Student: What chemical problem does this site pose?

Tutor: The target is an Immunity MXAN-0049 protein domain-containing protein from a Sphingopyxis bacterium. The site is mostly loops, mixing aromatic and aliphatic side chains with arginines and polar groups, so a binder must cover greasy patches while accommodating the charges beside them. Every structure and binding outcome here is a computer prediction, not a measurement.

Student: We have an 89-residue helical minibinder, and each round alters the parent sequence, meaning the best so far.

The target sequence is: MTLDATRYDLLNEDDLFKSSKLGRNLYVVPNSDLRGYYGLPEMLERPRLRLNARRQLLDFYGYGPYFVSARAREHLLSVDPSAFEFVECETVGAKGEALEAYWMMDIARLVMNFDEQASEFITYAERNPEAPDTTTNPLISELIDIRLMAGFPDDHRAFRFSRYIRCFVADEILVDGWIKAGLRGAQFTPLQRPTAAEMKRRSRYIIPTTWYRRLQAERP

The starting binder is: SYKELLKNLSPDDKKAVEEVFDLMEDALDKIEDGKLDEKQVNKRFRQIQKAADKIKDPEVREVVQQVALMRVLSVFERHERRQARRRGR

Backbone model:
Amino acid sequence: MTLDATRYDLLNEDDLFKSSKLGRNLYVVPNSDLRGYYGLPEMLERPRLRLNARRQLLDFYGYGPYFVSARAREHLLSVDPSAFEFVECETVGAKGEALEAYWMMDIARLVMNFDEQASEFITYAERNPEAPDTTTNPLISELIDIRLMAGFPDDHRAFRFSRYIRCFVADEILVDGWIKAGLRGAQFTPLQRPTAAEMKRRSRYIIPTTWYRRLQAERP
Amino acid sequence: SYKELLKNLSPDDKKAVEEVFDLMEDALDKIEDGKLDEKQVNKRFRQIQKAADKIKDPEVREVVQQVALMRVLSVFERHERRQARRRGR
Repeated sequence: MTLDATRYDLLNEDDLFKSSKLGRNLYVVPNSDLRGYYGLPEMLERPRLRLNARRQLLDFYGYGPYFVSARAREHLLSVDPSAFEFVECETVGAKGEALEAYWMMDIARLVMNFDEQASEFITYAERNPEAPDTTTNPLISELIDIRLMAGFPDDHRAFRFSRYIRCFVADEILVDGWIKAGLRGAQFTPLQRPTAAEMKRRSRYIIPTTWYRRLQAERP
Repeated sequence: SYKELLKNLSPDDKKAVEEVFDLMEDALDKIEDGKLDEKQVNKRFRQIQKAADKIKDPEVREVVQQVALMRVLSVFERHERRQARRRGR
């Protein structure tokens, strides 16, 4: 569940970069909603961000591109210095008052493969019989239990799968450090069977409906 | 990043990628205008897949196809949710 589409505004979104269907740079320029499908474009001007906190500012906002506090940025860089792109924002509060800088962020590392034979996922075709189905690389609707390829680098802690660009993936060390540092605003969805601790900490974790149903069915 | 994957395309692959994104953008525009039903969106998916098959670099082909199809799917699902709210409750 997403918490916060209404708690921030990107004030100069239309002026930040070239977005031109006629400019023929579509493959290197973000889509119309900047939701993290394309990484960060070259910016024509500094992003202007308004944070609409009712009580406390969060350390993490957005669905892609993301917006992070200086503390969150430091954590991300400390655990994976090459996974992210950052652009500093001019940051203001609800009344236009200057705030400390927040950073627009997106994932720079693209991972082409996971271990499909060891993994469980649901394809779009499985849920929609008339949907397109490529025999080589079917469109994925949901990730259930994902295993990385053997030999995947231990220090690649954050990335995006080319097969499922809707989310960025973070490993346990990044997530545990985030929670231990008390950083706020992000909730994490397990990409494997949820642990008992993850099932109990609903403020930090979003349990997929598929796993919730399975684990309830396993109760004696 | 996916930006780097697209920087050094052959002229033929660049043209094919542009065709995929042109088809994607046309589908997105039509969905937002309420001009496509589910059968028509599936036809657009097949058109995008066929255009992506012209891309020779297999990594570029996979990423471009997945990006284009996921965007069309996401916008269509959002549009369908809006229509359901207008009709019901």

What does S1D do to the binder?

Tutor: Computed binding hardly changes. S1, at the binder's tip, rests against target A108, while aspartate only grazes it in a shifted pose. That contact seems to matter little, and the parent sequence stays.

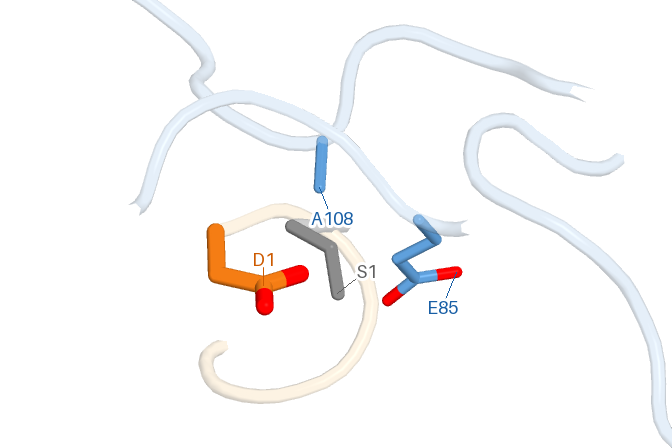
S1D near target E85 and A108, with the old side chain gray, the new one orange and target residues blue. Each close-up shows one of several predicted models, with close polar atoms joined by dashes; a bond that most other predictions lack is treated as absent in the text.

Student: What about Q66D, in helix 4?

Tutor: Computed binding goes up, and D66 is carried forward. Glutamine hydrogen-bonds to the backbone of target N137; aspartate also bonds to N137 and lies against S162. Its negative charge may suit nearby target R163. The pose moves too, letting binder E38 and N42 hydrogen-bond to target N128.

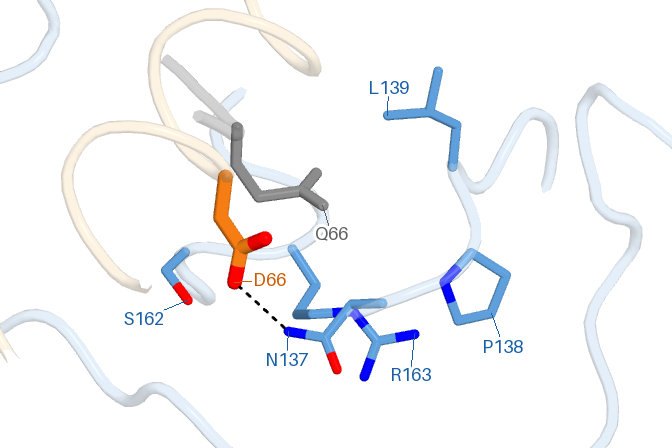
Q66D with target N137, S162 and R163.

Student: And M70A with R78D, on the same helix?

Tutor: Computed binding rises sharply, and both join the parent sequence. Alanine keeps methionine's contact with target R163 but gives up Y164. R78 only brushes target E13, whereas D78 forms salt bridges with target R35 and R166. As the binder resettles, its D66 gains a hydrogen bond to target S162. Charge matching and reduced bulk are both plausible causes, but this pair cannot separate them.

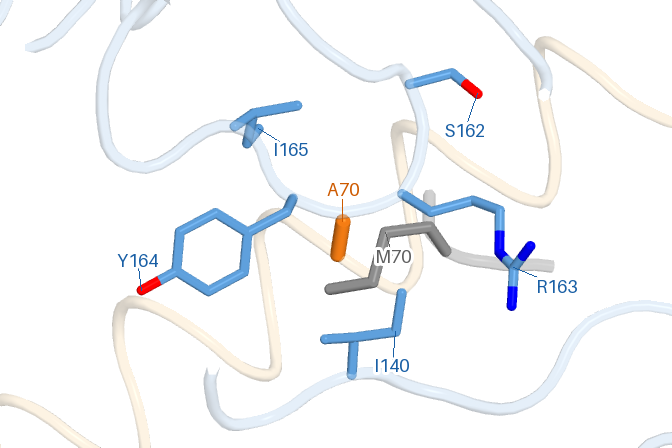
M70A with target R163, Y164 and I165.

Student: What happens with Y2W, N42H, L69E and F76A?

Tutor: They send computed binding steeply down and are dropped. In helix 1, W2 adds target Y37 to the old contacts with Y38 and L110. In helix 3, H42 keeps the hydrogen bond to target Y124 but loses the one to the E130 backbone. A76 gives up a faint touch on Y124. E69 puts a charge against target L139 where leucine offered a nonpolar partner, which could be costly, though any of these substitutions may contribute.

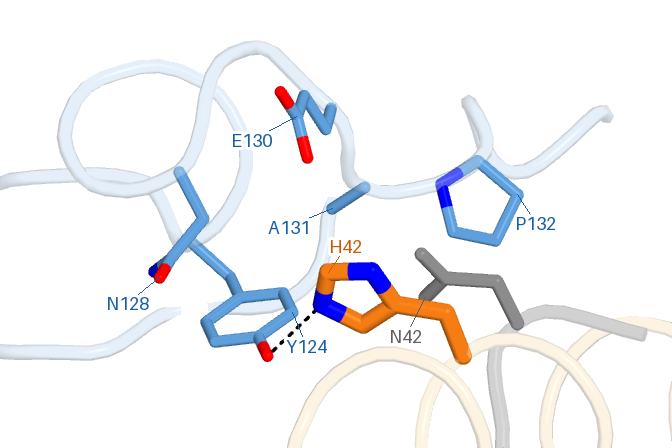
N42H among target Y124, E130, A131 and P132.

Student: How do S1N and V63L fare?

Tutor: Computed binding holds level, so neither is kept. Position 1 has no lasting target contact either way, and leucine in helix 4 meets target M112 just as valine does. Elsewhere, binder E25 gains a salt bridge to target R35 while binder D66 loses its bond to S162.

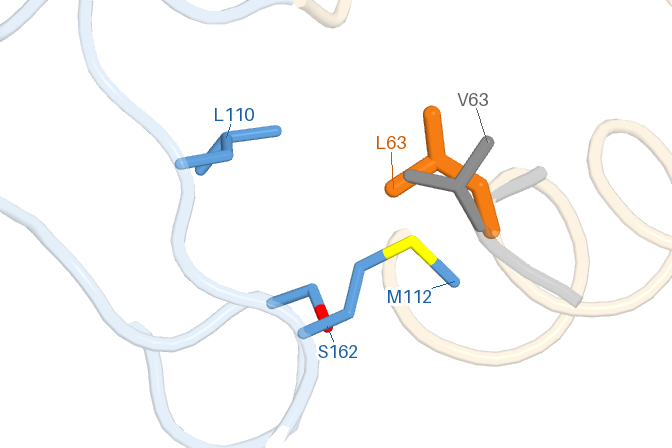
V63L beside target L110, M112 and S162.

Student: What about S74N, further along helix 4?

Tutor: There is no real change in computed binding, and serine stays. It hydrogen-bonds to target R166, while asparagine bonds to the I165 backbone and still touches R166. That looks like an even exchange.

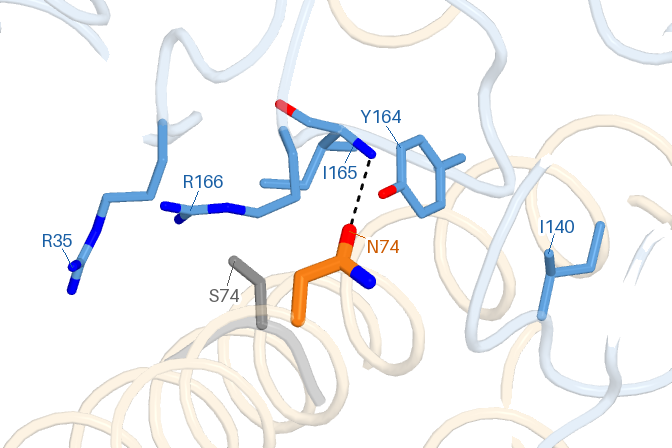
S74N with target I165 and R166.

Student: Suppose we combine K3Y, D66S, L69I and R71F.

Tutor: Computed binding falls a long way, and the set is discarded. Y3 loses lysine's salt bridge with target E85 and only skims Y38. S66 loses aspartate's hydrogen bonds to target N137 and S162. I69 still meets target L139, and F71 adds Y37 to arginine's contact with I165. The lost polar pairings are likely suspects, although the pose also shifts and no substitution is isolated.

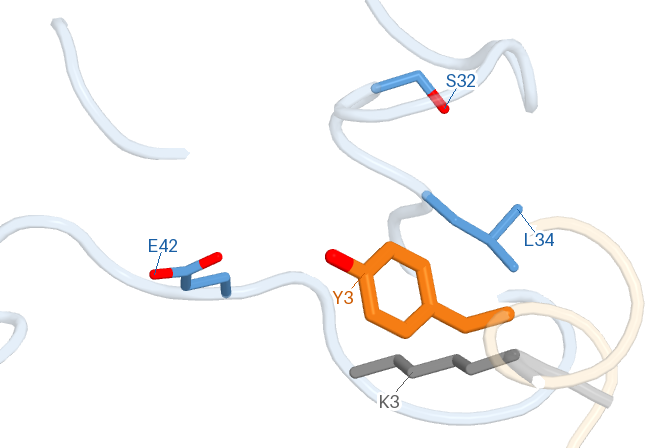
K3Y with target S32, L34 and E42, the old binder laid onto the new pose.

Student: And E25P with Q49L?

Tutor: Down goes computed binding, so the parent sequence stands. Position 25 has no stable target contact in either form, but proline could disturb helix 2. In helix 3, Q49 hydrogen-bonds to the backbone of target D133; leucine cannot, and scarcely reaches P132 and D133. Either substitution could account for the drop and the altered pose.

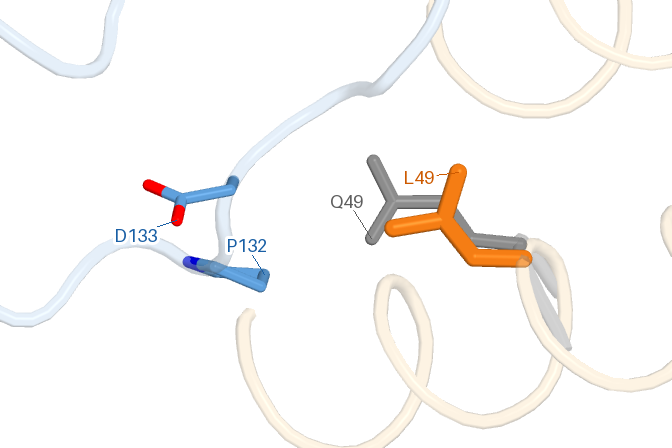
Q49L near target P132 and D133, the old binder laid onto the new pose.

Student: What does E38V do, in helix 3?

Tutor: It leaves computed binding about where it is and is not adopted. Glutamate leans on target N128, while valine just brushes N128 and Y124, so this contact appears dispensable.

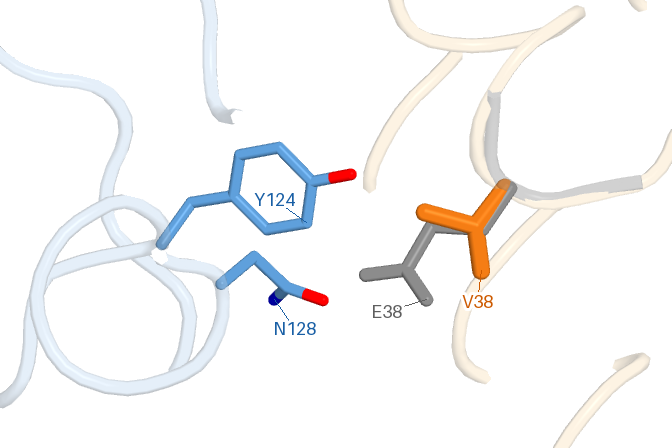
E38V near target Y124 and N128.

Student: How about Y2F and E62Q?

Tutor: Computed binding is essentially unchanged, and both are set aside. F2 retains tyrosine's contacts with target Y38 and L110, suggesting that the ring suffices. In helix 4, E62 touches target M112 and hydrogen-bonds to N137, whereas glutamine bonds to T136 instead.

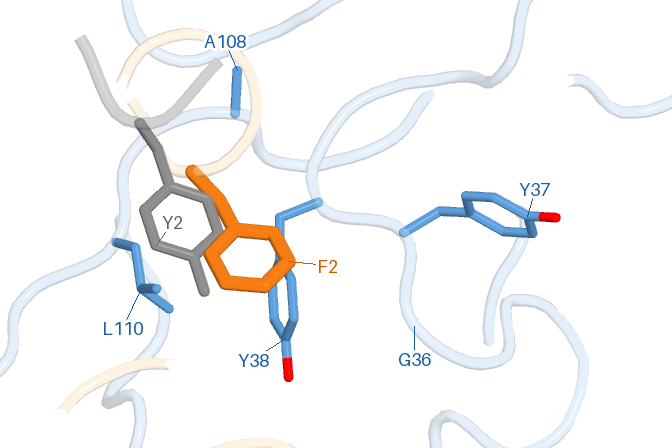
Y2F beside target Y38 and L110.

Student: What comes of N42V with L69E?

Tutor: A large fall in computed binding, so neither is retained. Valine stays against target P132 but cannot make asparagine's hydrogen bonds to Y124 and the E130 backbone. E69 adds target T135, yet again sets a charge beside L139. In the shifted pose, binder F45 loses target Y124 and P132. Both rounds containing L69E also alter N42, so the blame remains unresolved.

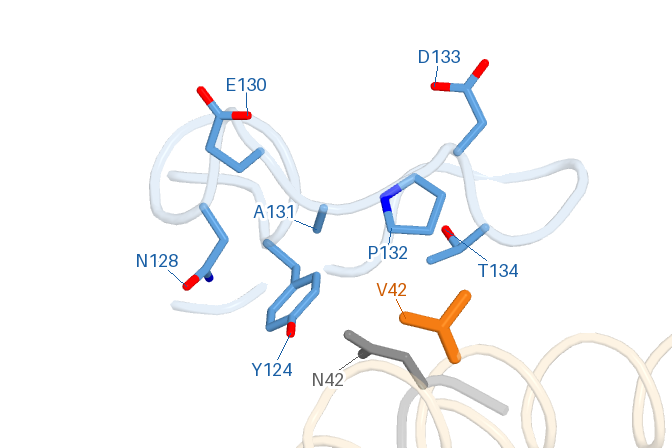
N42V with target Y124, E130 and P132.

Student: And F45N alone?

Tutor: Computed binding drops heavily, and phenylalanine stays. From helix 3, its ring nestles among target Y124, P132 and L139, while asparagine holds no lasting contact. Binder N42 also loses its hold on target E130 and P132. I infer that the large nonpolar ring both covers this patch and steadies its neighbours.

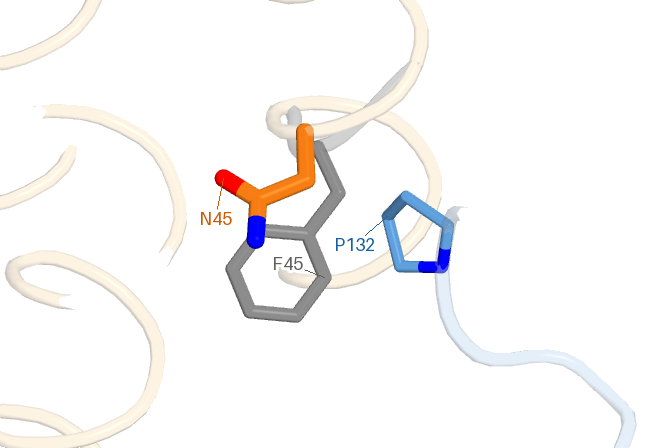
F45N near target P132, the old binder laid onto the new pose.

Student: What about F21Y, in helix 2?

Tutor: Computed binding stays flat, and so the parent sequence is kept. Phenylalanine makes no consistent target contact and tyrosine only grazes target Y37, probably too peripheral to matter.

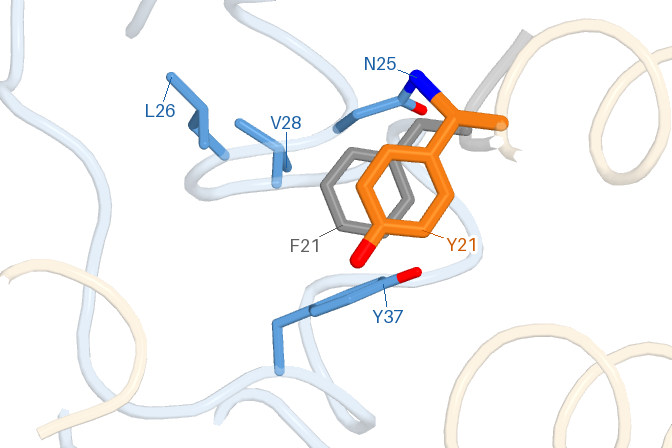
F21Y near target Y37.

Student: What follows from V17R, E18R, L73Y and E77Q?

Tutor: Computed binding goes far down, and none is kept. Positions 17 and 18 in helix 2 stay clear of the target. In helix 4, Y73 keeps leucine's contacts with target Y124 and L139, adds I140, and hydrogen-bonds to S141. Q77 bonds to the S141 backbone, replacing glutamate's bond to that residue. The contacts do not explain the fall; crowding by tyrosine or the added positive charge might.

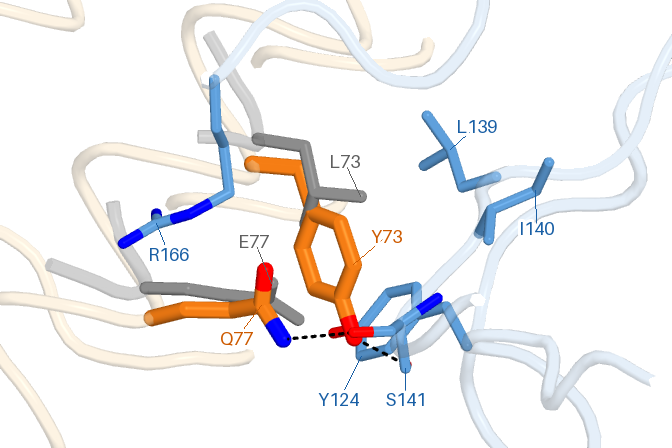
L73Y and E77Q with target Y124, L139, I140 and S141.

Student: What if D66Q restores the original glutamine?

Tutor: Computed binding goes down, so aspartate remains. Glutamine still hydrogen-bonds to target N137 and S162 and touches R163, so lost contacts are not the explanation. As with Q66D earlier, the shorter, charged side chain is preferred, perhaps through attraction to R163.

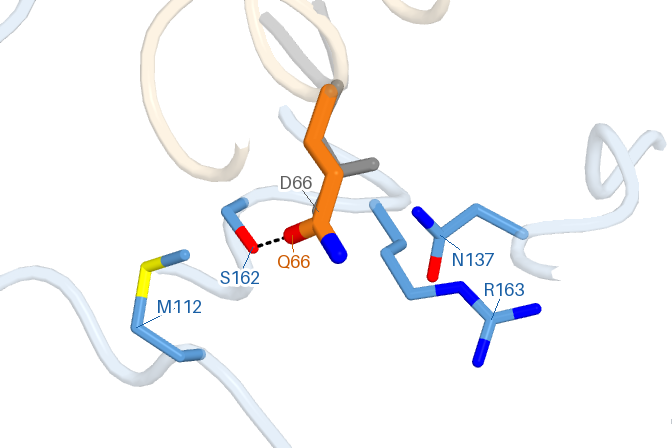
D66Q with target N137, S162 and R163.

Student: How do V17A, M24Q, Q49A and V63L fare together?

Tutor: Up goes computed binding, and all four enter the parent sequence. Positions 17 and 24 in helix 2 make no sustained target contact, and L63 keeps valine's contact with target M112. A49 trades the hydrogen bond to the target D133 backbone for contact with T135. Binder E62 and Q65 now reach target T136, and binder L69 reaches T135, though D66 loses its bond to S162. Alanine may let that target loop sit closer, but the credit belongs to the set.

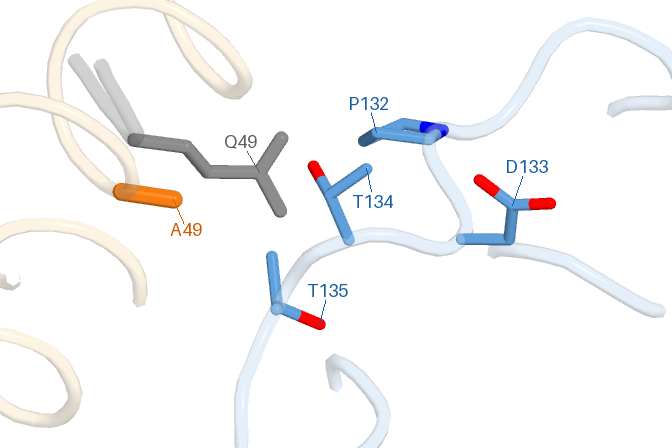
Q49A beside target D133 and T135.

Student: And L28R, A70R, R71Y and S74A?

Tutor: Computed binding plunges, and they are dropped. Position 28 in helix 2 stays away from the target. R70 adds contact with target L139 and a hydrogen bond to the R163 backbone, but brings its positive charge close to that arginine's. Y71 keeps target Y37 while losing I165 and the bond to the R35 backbone. A74 still touches target R166. Repulsion and crowding at binder position 70 are plausible, though not isolated, and the pose shifts.

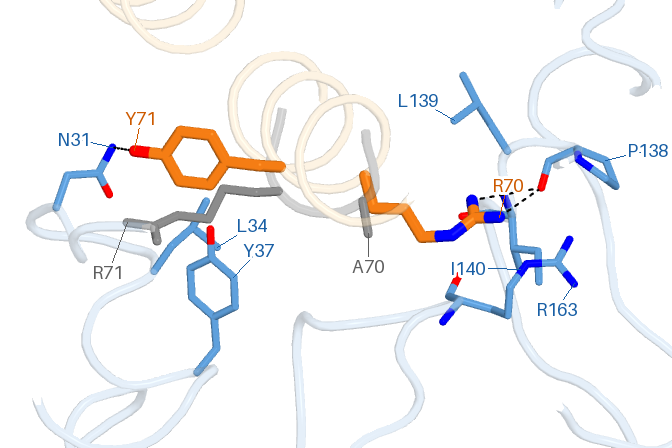
A70R and R71Y with target Y37, L139 and R163.

Student: Which design comes out best overall?

Tutor: The one carrying V17A, M24Q, Q49A, V63L, Q66D, M70A and R78D. Its computed binding is far above the start's, and its interface is confidently predicted.

Its sequence is: SYKELLKNLSPDDKKAAEEVFDLQEDALDKIEDGKLDEKQVNKRFRQIAKAADKIKDPEVRELVQDVALARVLSVFEDHERRQARRRGR

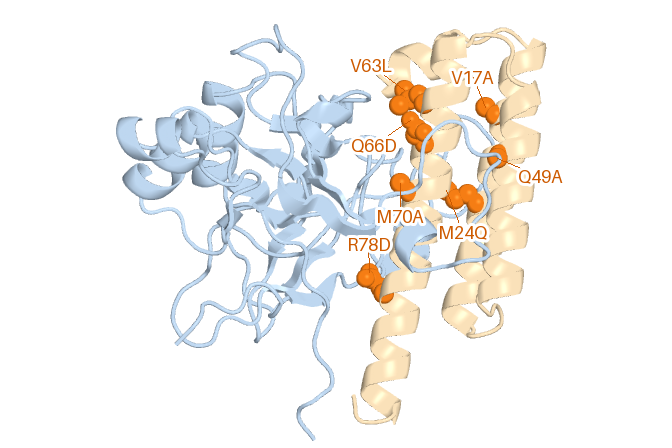
The final complex, with the target pale blue, the binder pale orange and side chains that differ from the start as orange spheres.

Student: So what does this target want from a binder?

Tutor: The predictions favor an interface carried by helices 3 and 4. The clearest preferences are binder F45, a large nonpolar ring against target Y124, P132 and L139, and binder D66, a short acid beside target N137 and R163.

Evidence from combined substitutions is less certain. It favors leucines at binder 69 and 73 against target L139, hydrogen bonding from binder N42 and R71, binder K3 opposite target E85, and alanines at binder 49 and 70. Aspartate at binder 78 arrives with a large computed gain, although its salt bridges do not persist in the final model. Binder positions 1, 21, 38 and 63 tolerate the alternatives tried.

The predictions argue against a small polar residue at binder 45 and, more tentatively, against a charge beside target L139, an arginine facing target R163, or proline within helix 2. Extra contacts alone do not ensure higher computed binding.